Substitutions in a nanobody against a bacterial protein-tyrosine-phosphatase

The target phosphatase: MGKDLVGDCRVVDIHCHLLPDMDDGARSWEESLKMARIASESGINTVVATPHWIQGTVWEPNPDVVRKKVSELNELLCKNCIPLSVFPGMEIGISENVVELVSSGRVLTLAEGRYVLVEVPFFSLPVGIEEVVYRLVDRGFFPILAHPERSRDIQKNPKRICDLVDNGALIQITAGSLCGCFGGKAKKCALELIELDAVHIVASDAHSSDKRPPLLSKAMDIVKRIKGIEYTNRLLLNASRCLG

The starting nanobody, numbered sequentially along its chain: QVQLVESGGGPVEAGGSLRLSCAASGRTSSGYIMAWFRQAPGKEREFLSVLNWKGELLSIADSVKGRFTMSRDPAKITVYLQMNGLKPEDTAVYYCAAIDLSKYSSGGDIDDNLDWGQGTQVTVSS

This is the structural model for those sequences.
């Protein structure tokens, strides 16, 4: 399974909405298990569960609820003989106090480490995103900006992301974007970001077992054809570092 | 689906001010975010400003930064666009747009997922 993607590298999906009844992702434990089985059978061995955390909405889960559901999912995976490990995390929306929320532990980092998954809004780069990146890095975190290829601003001018990368941001593009699942604009933008050497991680951003499943292999094959095996292995290594 | 009604447009002289309102109604399971756009004759629809889910400024277009201010009534689902220092090139139909939380998070092109108002005409005379 892992050999079909990139030799013996560990395959980590850092961005997956597989916890049930948390957000617009998995709707039941049955769907969570189906998603986990799809991930495992396609060669993914570790997933970080990243339910939305967006201040001011109904999606503000308590970290303890996330931790508990991750523990329950791992128990179910063991019982169903699915060789997948799941770690807690969140996909965090930007608000005035997001740096304080991360610093205080009110929201979760990826695998409870130093990597922070921050959502780039689809309308535009948020006002103050540069300050958020700077403050997170200054506090010893590694901010990962999720799916900028799906943002109107970045689609119009992909080079805008380069200043954020220069300031210490890591960039995660969605596997589905490379495969055309989010339309031509997102696909074109994802490829342009790869050409700019601005992409650090490819993740599924999976939400379901059917329409948005947790699959990486097709996207990683595209990356390998364009940039070669060494670049592809760097993406896999970057994703695995988010666990530690 | 949310229903949006813009108001406050009309003729104004260059250098003048207008305040646009957009009242939202309808059911949503998760809440929604609201944005302002405009469309000048013969041009593509232009994004202007959006607040985040808490009503804080998320983004504003460079073309209107410093002149336009977006805000929300904390007691109501009404957003405003305060327009100062108006210029003839600001002449356009101004649209309020909204998106449900679940559509915003899950979906493809954001523009395909927006609910739109009917628009209100702003005409800036020189």
């Amino acid at each position: 399974m892992g050999k079909d993607l990139v030799g013996d590298c560990r395959v980590v999906d850092i961005h997956c909405h597989l916890l049930p009844d948390m957000d617009d992702g998995a709707r039941s434990w049955e769907e969570s298990l189906k998603m986990a089985r799809i991930a495992s059978e396609s060669g993914i061995n570790t997933v970080v569960a990243t339910p939305h955390w967006i201040q001011g909405t109904v999606w503000e889960p308590n970290p303890d609820v996330v931790r508990k559901k991750v523990s329950e999912l791992n128990e179910l995976l063991c019982k169903n003989c699915i060789p997948l490990s799941v770690f807690p995390g969140m996909e965090i929306g930007i608000s005035e106090n997001v740096v304080e929320l991360v610093s205080s532990g009110r929201v979760l980092t990826l695998a409870e480490g130093r990597y922070v998954l921050v959502e780039v809004p689809f309308f535009s780069l948020p006002v103050g995103i540069e300050e958020v990146v700077y403050r997170l890095v200054d506090r010893g975190f590694f901010p990962i900006l999720a799916h900028p290829e799906r943002s109107r601003d970045i689609q119009k001018n992909p080079k805008r992301i380069c200043d954020l990368v220069d300031n210490g941001a890591l960039i995660q593009i969605t596997a589905g974007s490379l495969c055309g699942c989010f339309g031509g604009k997102a696909k074109k933008c994802a490829l342009e970001l790869i050409e700019l050497d601005a992409v650090h991680i490819v993740a599924s951003d999976a939400h379901s077992s059917d329409k948005r499943p947790p699959l990486l292999s097709k996207a990683m094959d595209i990356v390998k054809r364009i940039k070669g095996i060494e670049y592809t292995n760097r993406l896999l290594l970057n994703a695995s570092r988010c666990l530690g | 689906q949310v229903q949006l009604v813009e108001s406050g447009g009309g003729p104004v002289e260059a250098g003048g001010s207008l305040r646009l309102s957009c009242a939202a109604s309808g059911r949503t399971s998760s809440g929604y975010i609201m944005a302002w756009f405009r469309q000048a004759p013969g041009k593509e629809r232009e994004f202007l400003s959006v607040l985040n889910w808490k009503g804080e400024l998320l983004s504003i277009a460079d073309s209107v930064k410093g002149r336009f201010t977006m805000s929300r009534d904390p007691a109501k689902i009404t957003v405003y666009l305060q327009m100062n220092g108006l210029k003839p090139e600001d002449t356009a139909v101004y649209y309020c747009a909204a998106i449900d939380l679940s559509k915003y998070s899950s979906g493809g092109d954001i523009d395909d997922n927006l609910d739109w108002g009917q628009g209100t005409q702003v005409t800036v005379s020189s």

All structures and effects reported here come from computer prediction, and none is measured.

Is the binder predicted to be weaker or stronger with Gly31 to Ser in CDR1 and Ser105 to Asp in CDR3? Stronger. Ser105 hydrogen-bonds to the target's Asp24 and rests against His52 and Trp59. Asp105 instead meets the target's Phe122 and forms salt bridges with Arg150 and Arg212, which probably outweigh the repulsion from nearby Asp24 and Asp205. Ser31 adds only a faint contact with the target's Val58, so Asp105 is the likelier cause, though the trial does not separate them. This design becomes the current lead.

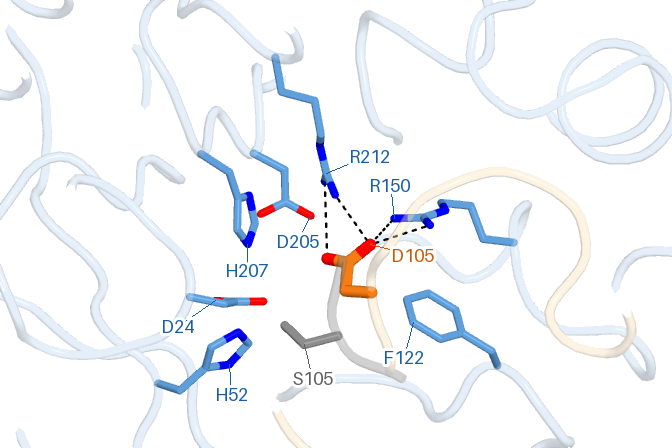
Ser105 to Asp near the target's Asp24, Arg150, Asp205 and Arg212, with the old side chain gray, the new one orange and target residues blue. Dashes in these pictures mark polar contacts in a single prediction; the discussion ignores those that don't recur across predictions.

True or false: compared with the current lead, Ser31 to Leu with Ile110 to Thr in CDR3 changes predicted binding very little? False; it deteriorates sharply. Leu31 loses the faint contact with the target's Val58. Thr110 still lies against the target's Phe122 and Phe123, but a smaller, polar side chain may cover these rings less well than isoleucine. The binder's Ala35 and Val50 also leave Phe123. Neither substitution is kept.

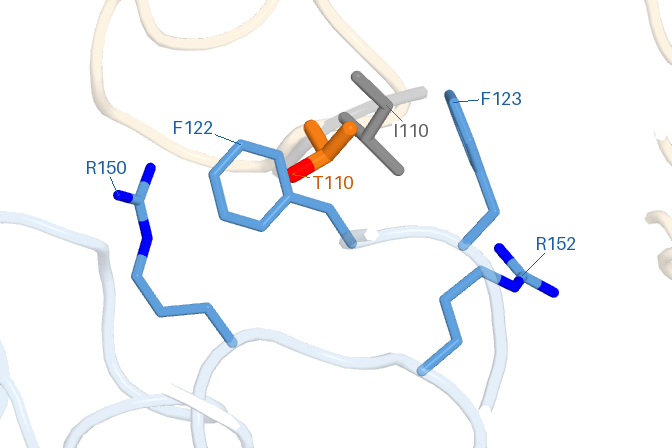
Ile110 to Thr beside the target's Phe122 and Phe123.

Do Asn52 to Tyr and Glu56 to Gly, both in CDR2, weaken or strengthen the modelled grip? Neither; it is essentially unchanged. Asn52 only grazes the target, whereas Tyr52 sits against its Pro121 and Phe123 and hydrogen-bonds to the backbone of Phe123 and Ser124. Gly56 gives up a hydrogen bond to the backbone of the target's Glu96, but also removes a pairing of like charges. Gains and losses may cancel, and the current lead stands.

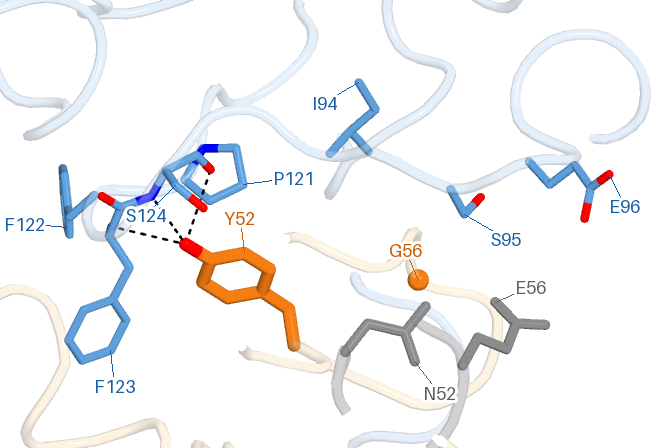
Asn52 to Tyr and Glu56 to Gly, with the target's Glu96, Pro121, Phe123 and Ser124.

Is predicted binding weaker or stronger with Ala35 to Leu in CDR1 and Glu56 to Tyr? Much weaker. Leu35 touches the target's Phe123 as alanine does, but the binder's Val50 loses that ring, suggesting crowding. Tyr56 trades the target's Glu96 for a glancing contact with Gln55. The previous trial also removes Glu56 without a net cost, so suspicion leans toward Leu35. Both are dropped.

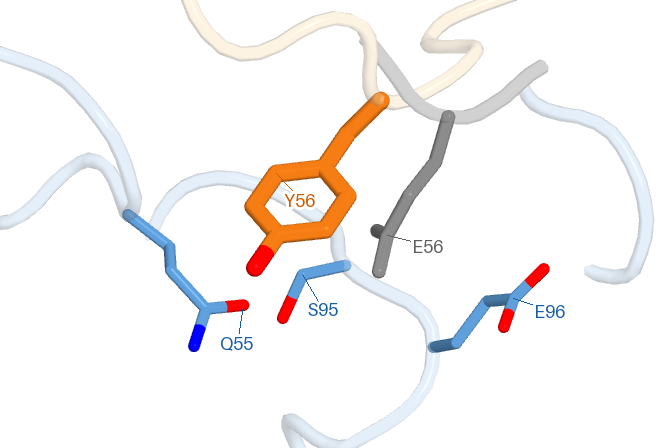
Glu56 to Tyr near the target's Gln55, Ser95 and Glu96.

True or false: Leu101 to Ser and Ser102 to Thr, in CDR3, make little difference to computed binding? False; it falls steeply. Leu101 lies against the target's Thr57 and Trp59, and Ser102 brushes Trp59, but neither replacement holds a lasting contact. A short polar serine is probably a poor substitute for leucine against a broad aromatic ring. The current lead stays.

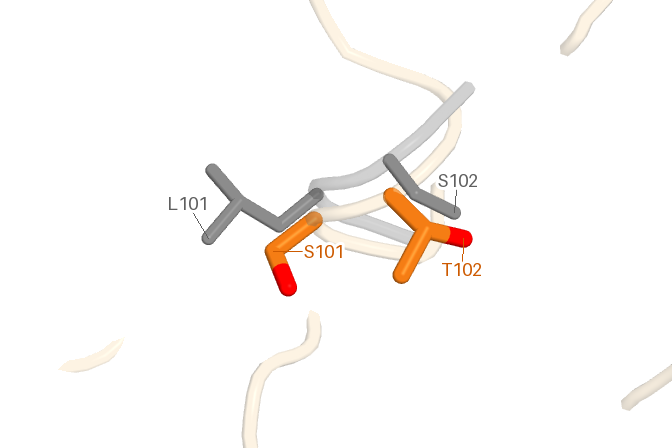
Leu101 to Ser and Ser102 to Thr, with the old binder overlaid on the new pose and no target residue close enough to draw.

What do Ser30 to Asn in CDR1 and Ser102 to Tyr do to the predicted grip? They strengthen it. Where serine only skims the target's Trp59, Tyr102 both rests against it and hydrogen-bonds to it, as suits a ring carrying a hydroxyl. The binder's Ser31 also reaches the target's Thr57. Position 30 has no stable contact before or after, so tyrosine is the more plausible cause, although it is not tested alone. Both join the current lead.

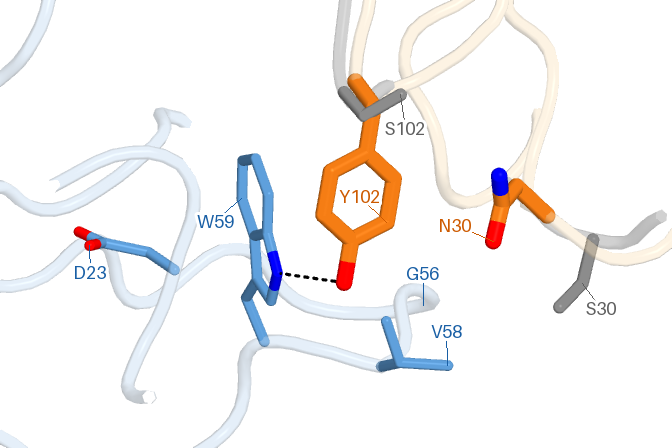
Ser102 to Tyr and Ser30 to Asn, with the target's Asp23, Gly56, Val58 and Trp59.

Is the binder expected to be weaker or stronger with Tyr102 to Asn and Gly107 to Met in CDR3? Weaker. Asn102 loses tyrosine's hydrogen bond and close fit with the target's Trp59. Gly107 hardly meets the target, while Met107 reaches its Cys181, Lys211 and Arg212, but the salt bridge from the binder's Asp109 to the target's Lys185 disappears. The new contacts apparently fail to repay these losses, and the pair is set aside.

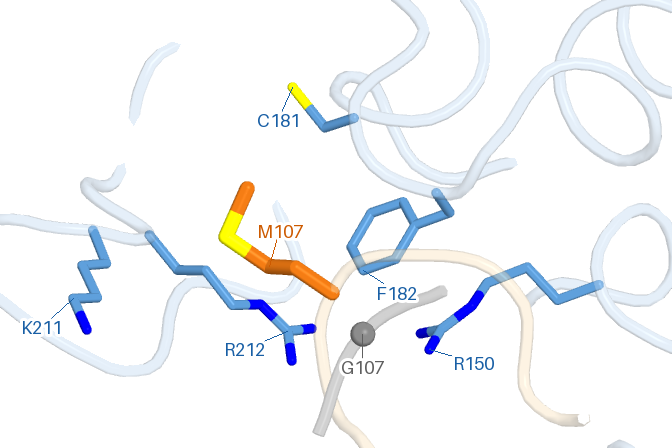
Gly107 to Met among the target's Cys181, Phe182, Lys211 and Arg212.

True or false: Ser59 to Ile in CDR2 with Gly107 to Asn leaves modelled binding much as it is? False; it deteriorates. Isoleucine cannot make serine's hydrogen bond to the target's Ser124 and instead leans on Pro121 and Pro126. Asn107 hydrogen-bonds to the backbone of the target's Lys211. The pose shifts, and the binder's Ile33 leaves the target's Phe123. Both replacements of Gly107 accompany declines, hinting that glycine suits this loop, but neither is tried alone. The current lead is unchanged.

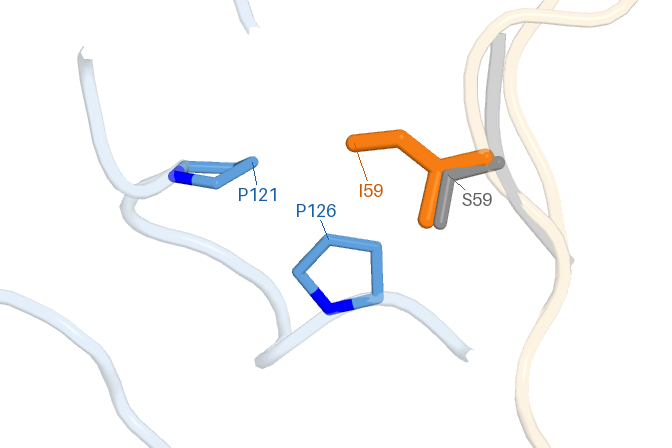
Ser59 to Ile beside the target's Pro121 and Pro126, with the old binder overlaid on the new pose.

Do Trp53 to Leu in CDR2 and Asp105 to Leu weaken or strengthen the predicted hold? They weaken it greatly. In the current lead, Trp53 covers the target's Ile54 and Thr57, and Asp105 pairs with Arg150 and Arg212. Leucine offers less surface than tryptophan and cannot form salt bridges. The variant has no reliably predicted placement, so its contacts are unknown, and it is discarded.

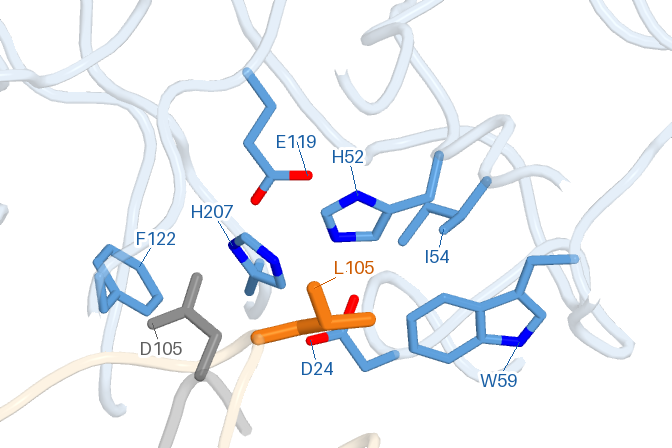
Asp105 to Leu, with the target's Asp24, His52, Phe122 and His207.

Is computed binding weaker or stronger with Tyr104 to Gly in CDR3 and Asp105 to Leu? Far weaker. Tyr104 lies against the target's Phe122 and Phe123 and hydrogen-bonds to the backbone of Phe122, and glycine has no side chain for either job. Again the pose is too uncertain to read. Leu105 is common to both such trials, suggesting that an oily residue suits this charged site poorly, though its partners may also contribute. Neither substitution goes forward.

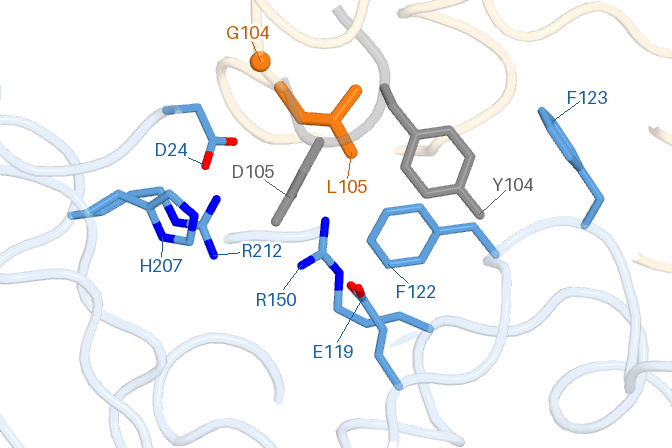
Asp105 to Leu and Tyr104 to Gly, with the target's Phe122, Phe123, Arg150 and Arg212.

True or false: Ile33 to Leu in CDR1 with Leu58 to Glu in CDR2 has little effect on predicted binding? False; it improves. Leu33 meets the target's Phe123 as isoleucine does. Glu58 keeps leucine's contacts with the target's Pro121 and Pro126 and its backbone hydrogen bond to Val127. The binder's Glu56 even lets go of the target's Glu96, and the contacts offer no clear explanation for the gain. This design becomes the current lead.

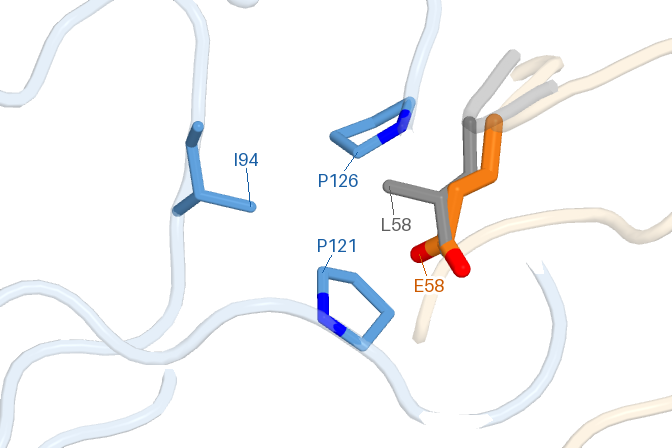
Leu58 to Glu near the target's Ile94, Pro121 and Pro126.

How do Leu101 to Phe and Tyr102 to Met affect the modelled grip? They weaken it considerably. Phe101 keeps leucine's contacts with the target's Thr57 and Trp59 and adds Val58. Met102 still touches Trp59 but lacks tyrosine's ring and hydrogen bond. That loss, or a poorer fit of the bulkier Phe101, may be responsible. The current lead stands.

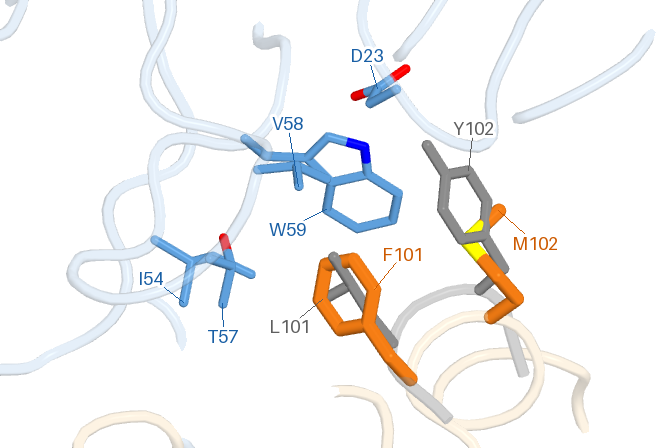
Leu101 to Phe and Tyr102 to Met, with the target's Thr57, Val58 and Trp59.

Is the binder predicted to be weaker or stronger with Glu58 to Trp and Gly108 to Trp in CDR3? Much weaker. Trp58 reaches the target's Ile54 and Ile94 but loses Pro126 and the backbone bond to Val127. Gly108 only brushes the target's Phe182, while Trp108 presses against Gly183. The binder's Leu33 and Ala35 both leave the target's Phe123, suggesting that the added bulk unseats the interface. Both are dropped.

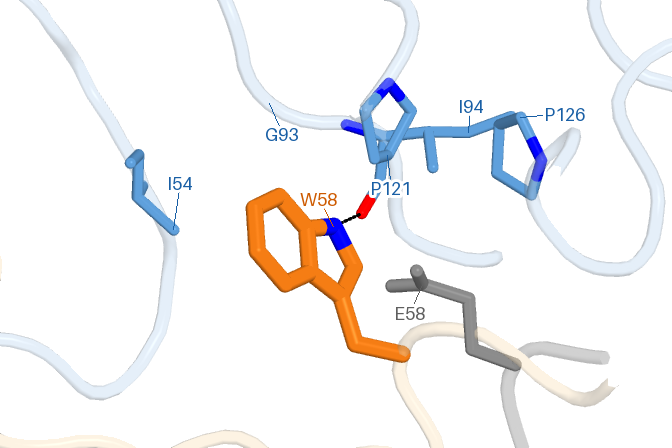
Glu58 to Trp among the target's Ile54, Ile94, Pro121 and Pro126.

True or false: Trp53 to Thr with Tyr104 to Val scarcely alters expected binding? False; it deteriorates badly. Thr53 keeps the target's Thr57 and hydrogen-bonds to the backbone of Gln55, but loses Ile54. Val104 gains a backbone hydrogen bond to the target's Arg150, yet loses Phe123 and the bond to Phe122. The binder's Leu101 also leaves the target's Thr57 and Trp59. The smaller side chains probably cannot replace the aromatic surfaces, and neither is kept.

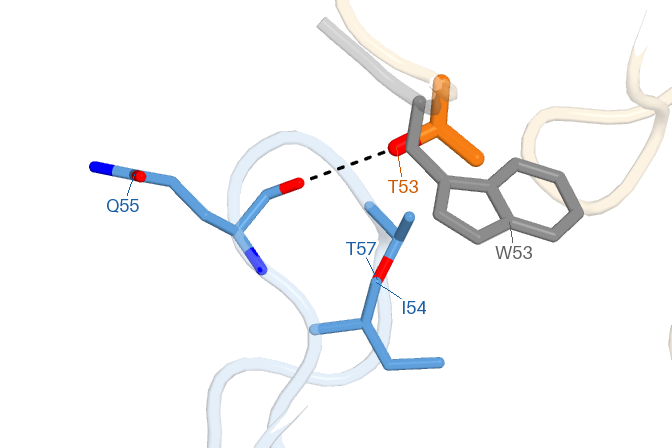
Trp53 to Thr beside the target's Ile54, Gln55 and Thr57.

The best design overall carries Ser30 to Asn, Gly31 to Ser, Ile33 to Leu, Leu58 to Glu, Ser102 to Tyr and Ser105 to Asp. It is predicted to bind far better than the starting nanobody, with a confidently modelled interface.

Its sequence: QVQLVESGGGPVEAGGSLRLSCAASGRTSNSYLMAWFRQAPGKEREFLSVLNWKGELESIADSVKGRFTMSRDPAKITVYLQMNGLKPEDTAVYYCAAIDLYKYDSGGDIDDNLDWGQGTQVTVSS

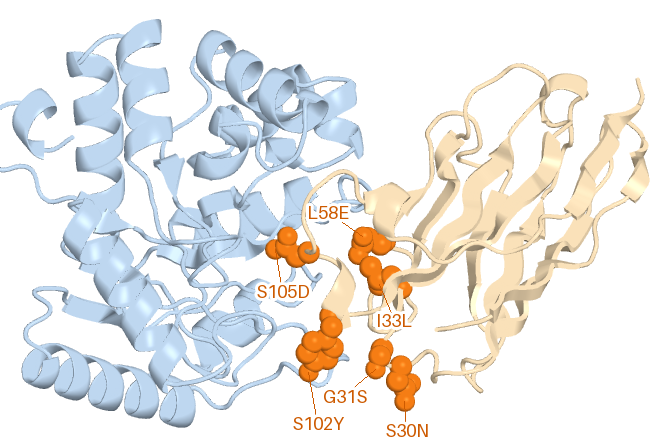
The final complex, with the target pale blue, the binder pale orange and side chains that differ from the start as orange spheres.

What does this target want from a binder? The predictions favor a close, nonpolar wrap around its Phe123, supplied by the binder's Leu33, Ala35, Phe37, Phe47, Val50, Tyr104, Ile110 and Leu114, with Tyr104 and Ile110 also covering the target's Phe122. Along the target's loop from Ile54 to Trp59, they favor a large ring at binder position 53, leucine at 101 and a hydrogen-bonding tyrosine at 102. Acidic binder residues answer the target's positive charges: Asp105 pairs with Arg150 and Arg212, Asp109 with Lys185, and Asp111 with Arg152. The binder's Glu58 and Ser59 hydrogen-bond to the target's Val127 and Ser124, respectively.

The predictions disfavor shrinking the aromatic residues at binder positions 53, 102 and 104, placing leucine at 105 or small polar residues at 101 and 110, and adding bulk at 35, 58, 107 or 108. Because every trial changes two residues, each preference for a single position remains an inference.